The binder covered a surface of a DUF1840 domain-containing protein from Burkholderiales made up of an exposed strand edge, a neighbouring helix and the loop leading into that helix. All structures and changes in binding described here were predicted by computation, and none was measured.

Target sequence: MLYKFKSQADSDLFMNQGPAERILAIIGKPAGPQGIIEPGDMAQAIAKLEAAVAAEGQADPSTATAAEPAATAPGGAQPITLHQRAWPFIQLLKRSLEADKPIVWGV

Starting minibinder, 89 residues: GIRELTREVRASDVPDLGEALVKVRIRASSAEIELLSVRIRRNGVWRDRPVADFDLIRRGLKDGTLIVSLEVPDLRPDDILVYRLRYRA

Here is the predicted structure of the unmutated complex.
Amino acid sequence: MLYKFKSQADSDLFMNQGPAERILAIIGKPAGPQGIIEPGDMAQAIAKLEAAVAAEGQADPSTATAAEPAATAPGGAQPITLHQRAWPFIQLLKRSLEADKPIVWGV
Amino acid sequence: GIRELTREVRASDVPDLGEALVKVRIRASSAEIELLSVRIRRNGVWRDRPVADFDLIRRGLKDGTLIVSLEVPDLRPDDILVYRLRYRA
């Protein structure tokens, strides 16, 4: 499933289901075929994503969380980081917050 | 119609290796873009990498152009990357 995030403040952002649902879970939105992030929620969403990115560098195996996939690339290469995956979405949130425009998908 | 695109990129030409985003612009009728293969040359040796190690992000511009960004983990400055995409023109 390909998520299409739309905002009047920016270009459409298309993300694969896995990364998109991970980001939505971090900001407290349910995964699903449609949804909305209102401007009033965007500052908190940005803060949650930035905190999760910071926590990725501090991961402690003894405190494993069910919400964080433990992706390990085949052959021992480092996996795509949350920073890499979240960066475009964080930029979309910041532009939409500045413009006071919602982000929608599935509509 | 279905099209395939092959690109060769020197990692030294990527502006920000920390984000490791390799971008290409395509004119596509759909954002459903498939990554077919990735090969990396490192230390003089070419290796096929599993496509599952990589991901795609796409942005739709107003003129019908897509900017497709390939997220590349563990890209090093001396790497050469060759990747193939499939898309609908």
């Amino acid at each position: 499933m390909l998520y299409k995030f739309k905002s009047q403040a920016d270009s459409d952002l298309f993300m694969n289901q896995g990364p998109a649902e991970r980001i939505l879970a971090i900001i407290g939105k349910p995964a699903g075929p449609q949804g909305i992030i209102e401007p009033g929620d965007m500052a908190q969403a940005i803060a949650k994503l930035e905190a999760a990115v910071a926590a990725e560098g501090q991961a402690d195996p003894s405190t494993a969380t069910a919400a964080e996939p433990a992706a390990t690339a085949p052959g021992g290469a480092q996996p795509i980081t949350l920073h890499q995956r979240a960066w475009p979405f964080i930029q979309l949130l910041k532009r939409s917050l500045e413009a006071d425009k919602p982000i929608v998908w599935g509509v | 119609g279905i099209r395939e695109l092959t690109r060769e990129v020197r990692a030294s030409d990527v502006p920000d290796l920390g984000e490791a985003l390799v971008k290409v612009r395509i004119r596509a009728s759909s954002a459903e873009i498939e990554l077919l293969s990735v090969r990396i040359r490192r230390n003089g040796v070419w290796r096929d990498r599993p496509v599952a190690d990589f991901d795609l992000i796409r942005r739709g511009l107003k003129d019908g152009t897509l900017i497709v960004s390939l997220e590349v983990p563990d890209l090093r400055p001396d790497d050469i990357l060759v990747y193939r995409l499939r898309y609908r023109a």

At the start, binder R58 and G60 paired backbone to backbone with target F14 and D12, while binder E19, I57, E71 and P73 lay against the helix and loop. Each trial made two replacements in the parent sequence, meaning the best-ranked binder up to that point.

## Trial 1: F54V and R58V

With F54V and R58V, predicted binding was weaker. In the parent, R58 had paired with and rested against target F14 and hydrogen-bonded to target N16, while F54 only grazed target I80. The variant could not be placed reliably, so neither replacement could be singled out. Both were dropped.

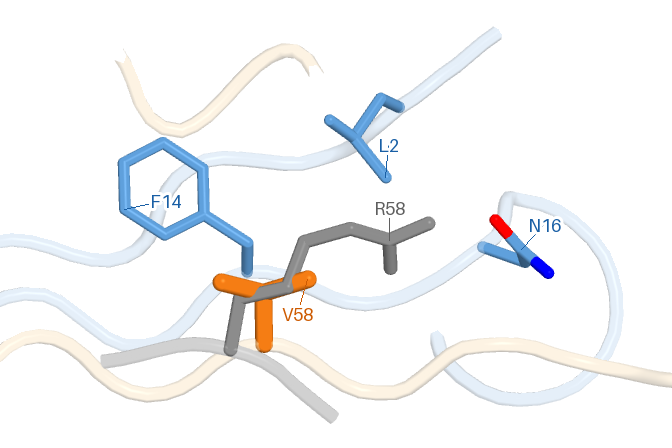
R58V near target L2, F14 and N16, with the old side chain gray, the new one orange and target residues blue. Each close-up shows one of several predicted models, with close polar atoms joined by dashes; the description keeps to bonds found in a majority of the models.

## Trial 2: G18E and E19L

The replacements G18E and E19L greatly increased predicted affinity. L19 kept the backbone hydrogen bond to target Q84 and the contact with W87, and also reached target H83. Leucine plausibly suited these rings better than a charged carboxylate, although its effect was not isolated. Binder position 18 still only brushed Q84, and binder E71 lost its hydrogen bond to the target R85 backbone. This variant became the parent sequence.

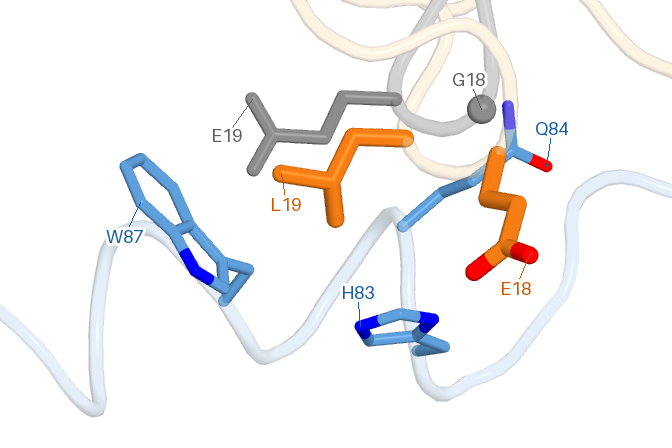
E19L and G18E with target H83, Q84 and W87.

## Trial 3: L66G and D74Y

The variant carrying L66G and D74Y was predicted to bind far worse and was discarded. L66 had made only glancing contact with target F14, as had D74 with target G76 and Q78. No dependable complex emerged. Glycine may have destabilised the binder strand at position 66, but the old contacts did not explain the loss.

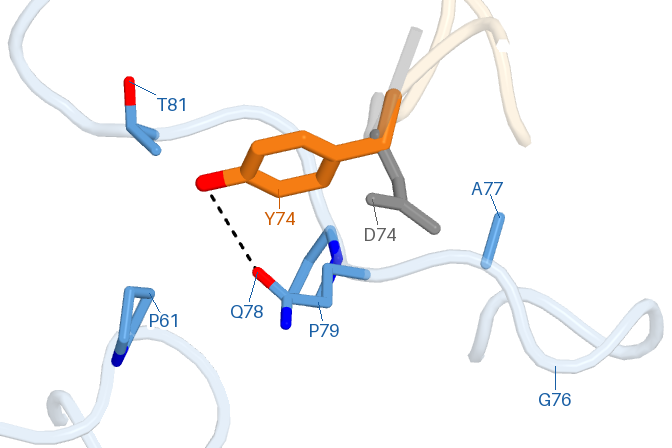
D74Y with target G76, A77, Q78 and P79.

## Trial 4: R58Y and G60H

Together, R58Y and G60H had a large negative predicted effect, and the parent was kept. Both positions had formed backbone hydrogen bonds with the target strand, at F14 and D12, and the variant's placement was uncertain. Glycine fits where other residues cannot, so histidine may have crowded the pairing, though tyrosine could also have interfered.

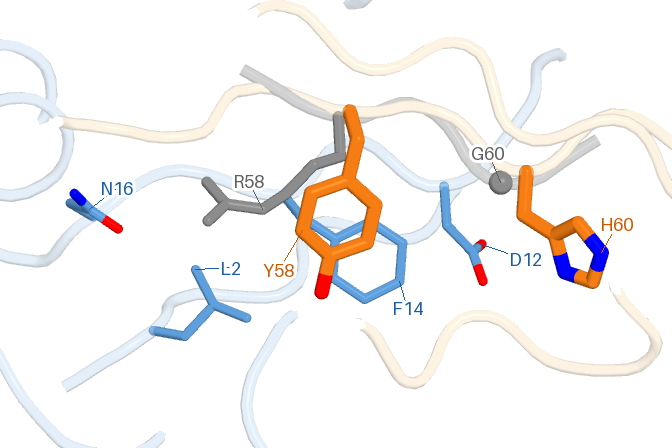
R58Y and G60H with target L2, D12, F14 and N16.

## Trial 5: A31M and R42E

Predicted affinity decreased with A31M and R42E. M31 added target L2 to alanine's contact with target F14, while binder position 42 had no consistent target partner before or after. The extra contact did not account for the decline, which might have reflected methionine's bulk or the charge reversal. Neither replacement was kept.

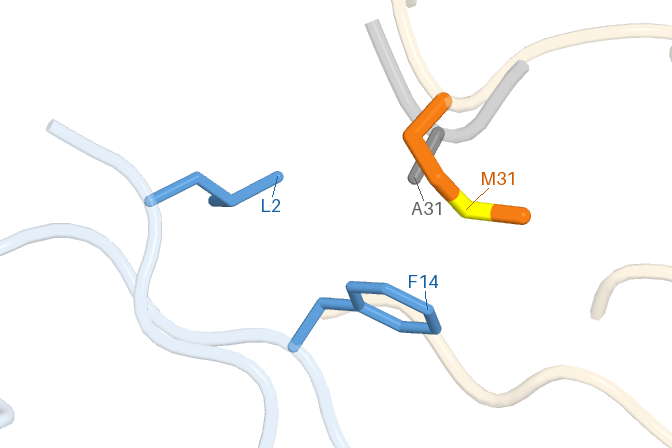
A31M with target L2 and F14.

## Trial 6: R58P and R59E

R58P with R59E made predicted binding much weaker, and both were rejected. R58 had paired with target F14, and R59 had hydrogen-bonded to target S11. The variant found no reliable binding position. Proline lacks the amide hydrogen used in strand pairing, making disruption at position 58 a reasonable but unconfirmed explanation.

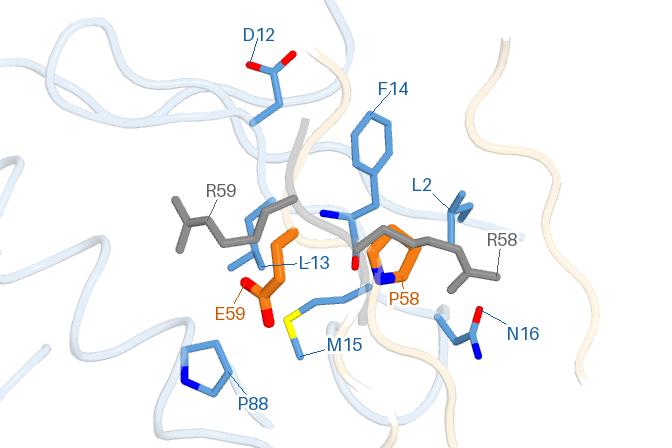
R59E and R58P, laid onto the parent's pose, beside target D12, L13, F14 and N16.

## Trial 7: A31F and R59V

After A31F and R59V, predicted affinity fell sharply. F31 contacted target F14, as alanine had. V59 gave up the hydrogen bond to target S11 and only skimmed S11 to L13, although it also removed a positive charge near target R95. These mixed changes left the cause unclear, and the parent sequence stood.

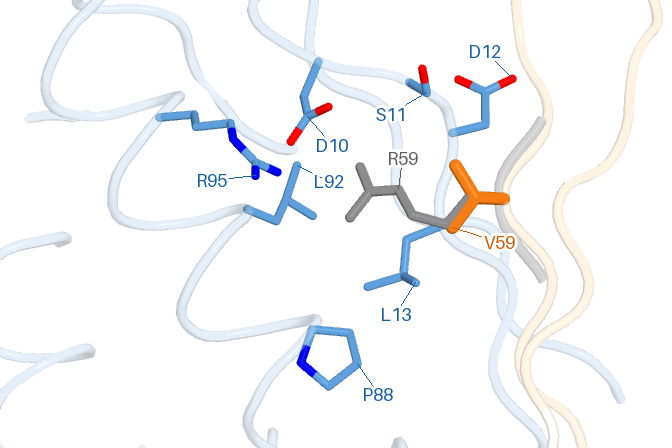
R59V with target S11, D12, L13 and R95.

## Trial 8: A31P and E71L

The predicted effect of A31P and E71L was positive. P31 lay against target L2 as well as F14. L71 sacrificed glutamate's salt bridge to target R85 but stayed against I80 and R85, where leucine may have suited the isoleucine and the hydrocarbon stem of the arginine. Either replacement could have supplied the gain, and both entered the parent sequence.

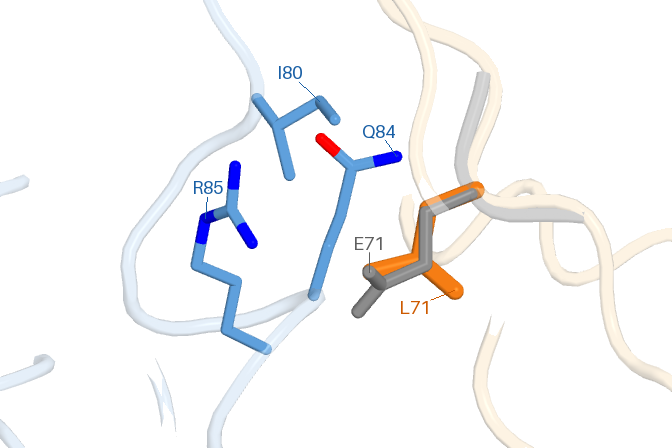
E71L with target I80, Q84 and R85.

## Trial 9: E18G and D55V

Predicted binding was far weaker with E18G and D55V, which were set aside. Binder position 18 remained marginal to target Q84. D55 had formed a hydrogen bond with target N16 and a salt bridge with target R85, and valine could make neither. That loss seemed the likelier cause, though glycine might also have loosened its loop.

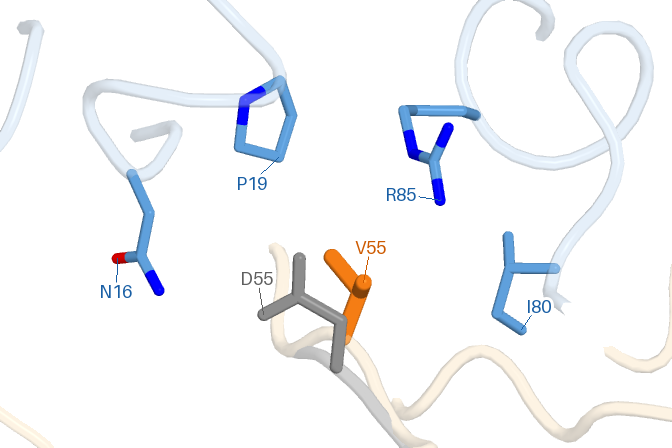
D55V with target N16, P19, I80 and R85.

## Trial 10: A20S and I57V

A20S and I57V left predicted affinity essentially unchanged. S20 grazed target Q84 just as alanine had, and V57 still rested on target P88, suggesting that this contact tolerated a slightly smaller branched side chain. The parent was retained.

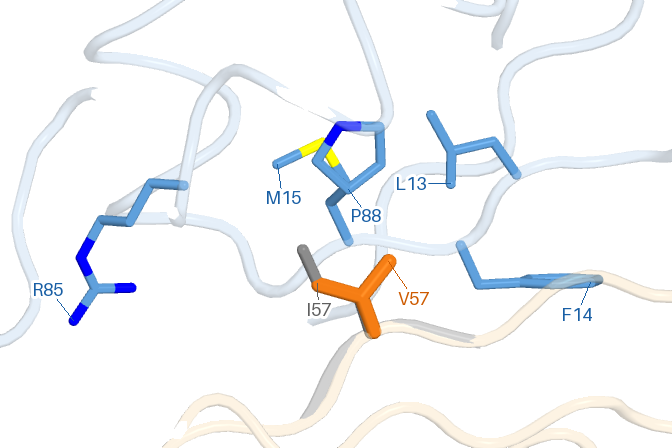
I57V with target L13, M15 and P88.

## Trial 11: P31L and P73Y

With P31L and P73Y, the design was predicted to bind much worse and went no further. L31 still met target L2 and F14, and Y73 still met target P79 and I80, so the contacts offered no explanation. Both replacements removed a loop proline, whose rigid ring may have helped hold the binding shape.

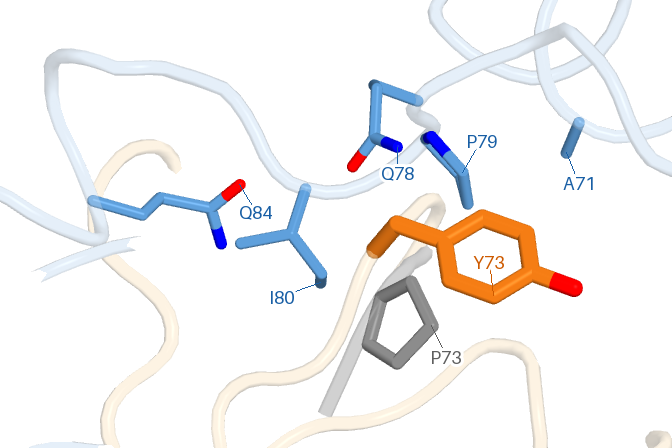
P73Y with target Q78, P79, I80 and Q84.

## Trial 12: R49Y and L61Q

The predicted effect of R49Y and L61Q was roughly neutral. Y49 lost a faint contact with target A77, Q61 stayed at the fringe of target S11, and binder L71 gained contact with target Q84. Both replaced side chains appeared peripheral, and the parent sequence was unchanged.

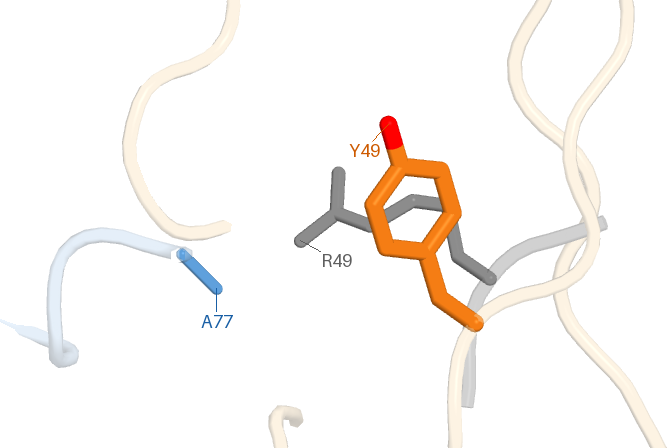
R49Y with target A77.

## Trial 13: R58V and R59A

Predicted binding became stronger with R58V and R59A, and both were carried forward. V58 lost contact with target L2 but preserved the pairing and packing with F14. A59 gave up a salt bridge to target D10, hydrogen bonds to S11 and packing against L13, while removing the like charge near target R95. Elsewhere, binder L21 gained contact with target P88, and binder I57 with target L13 and M15.

Better hydrophobic packing and less repulsion may have outweighed the lost polar bonds. R58V had also appeared in the weaker variant of trial 1, so the accompanying replacement or the parent evidently mattered.

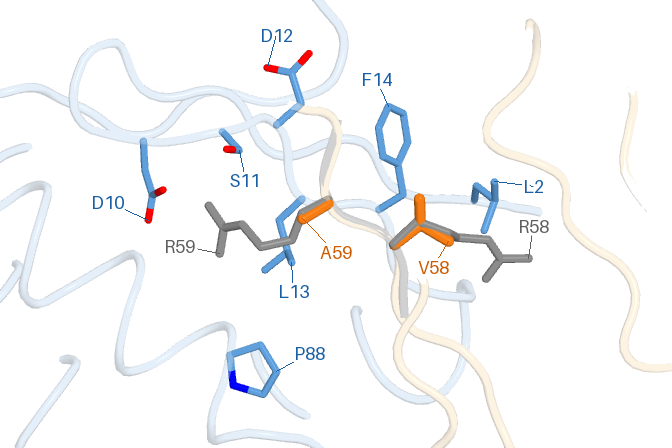
R58V and R59A with target L2, D10, S11, L13 and F14.

## Trial 14: F54Y and V72Q

F54Y and V72Q decreased predicted affinity and were not adopted. Y54 remained at the edge of target I80, and Q72 kept the backbone hydrogen bond to target Q84. Binder L21 lost its contact with target P88, hinting at an indirect shift in the fit.

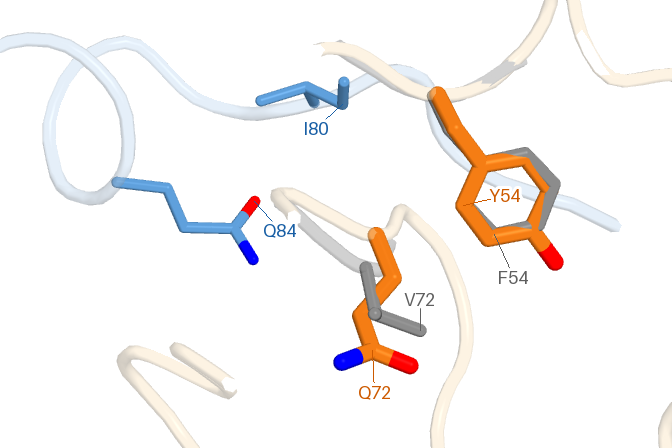
V72Q and F54Y with target I80 and Q84.

## Trial 15: L19S and L71W

The pair L19S and L71W had a strongly negative predicted effect. L19 had covered target H83 and W87, and L71 had covered target I80 and R85. Serine may have offered too little nonpolar surface, or tryptophan too much bulk, but the modelled complex was too uncertain to tell. Both leucines stayed.

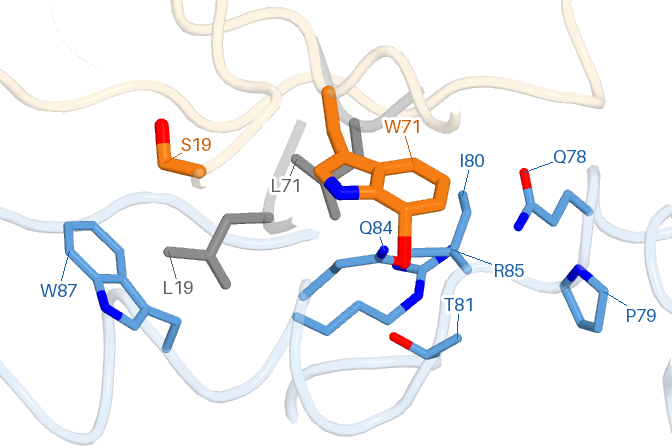
L71W and L19S with target I80, Q84, R85 and W87.

## Trial 16: D55T and L61N

A design with D55T and L61N was predicted to bind far worse and was dropped. T55 lost both the hydrogen bond to target N16 and the salt bridge to R85, while N61 remained marginal to target S11. Binder L71 gained target Q84, but binder L21 lost target P88. Alongside trial 9, this suggested that position 55 needed its carboxylate, for which a neutral hydroxyl was a poor substitute.

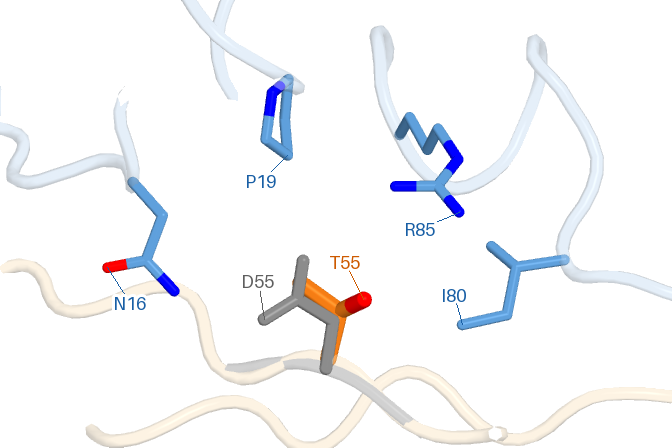
D55T with target N16, P19, I80 and R85.

## Trial 17: R49E and P73I

Predicted affinity dropped steeply with R49E and P73I, so the parent remained. E49 lost a slight contact with target A77. I73 kept target I80 but exchanged P79 for Q78, and binder L71 gained target Q84. As in trial 11, proline's shape may have mattered more than hydrophobicity alone.

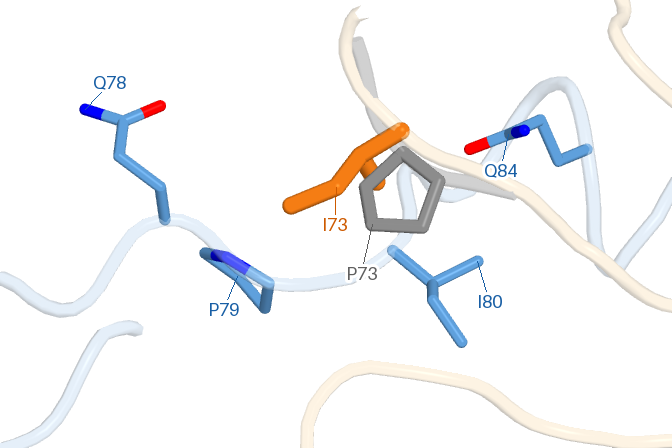
P73I with target Q78, P79, I80 and Q84.

## Trial 18: D55S and P73L

D55S and P73L gave much weaker predicted binding and were rejected. They removed both the carboxylate that had engaged target N16 and R85 and the ring that had rested on target P79 and I80. No trustworthy placement resulted, in keeping with earlier losses involving these positions.

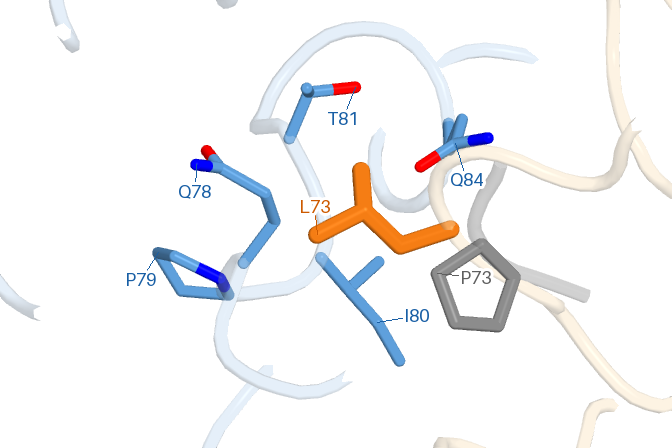
P73L with target Q78, P79, I80 and T81.

## The resulting design

The best design came from trial 13 and was predicted to bind far better than the start, with a confidently modelled interface. It carried G18E, E19L, A31P, R58V, R59A and E71L.

Final sequence: GIRELTREVRASDVPDLELALVKVRIRASSPEIELLSVRIRRNGVWRDRPVADFDLIVAGLKDGTLIVSLLVPDLRPDDILVYRLRYRA

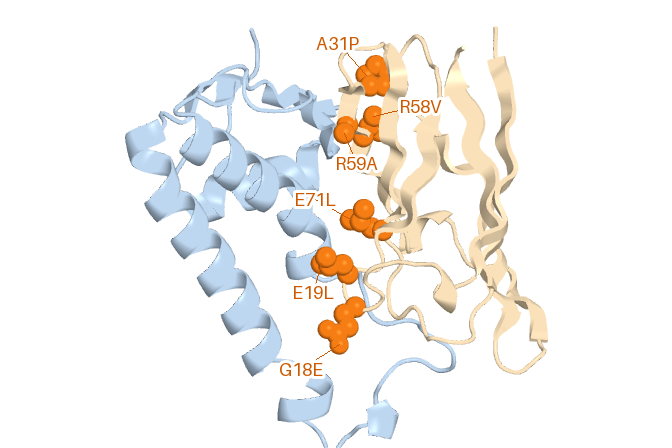
The final complex, with the target pale blue, the binder pale orange and side chains that differ from the start as orange spheres.

The predictions favored a binder strand paired with target F14 and D12 through positions 58 and 60, with compact residues along it: V58, A59 and G60. Around that strand they favored aliphatic side chains, with L19 on target H83 and W87, L21 on W87 and P88, I57 on L13, M15 and P88, and L71 on I80 and R85. Binder D55 supplied the charged anchor to target N16 and R85, and the backbones of L19 and V72 held target Q84. Proline was preferred at binder position 31, against target L2 and F14, and at 73, against target P79 and I80.

Because replacements came in pairs, each individual preference remained an inference. Within that limit, the predictions argued against removing the carboxylate at binder position 55 or the proline at 73, placing large side chains at 31, 60 or 71, putting a polar residue at 19, or interrupting the paired strand with proline.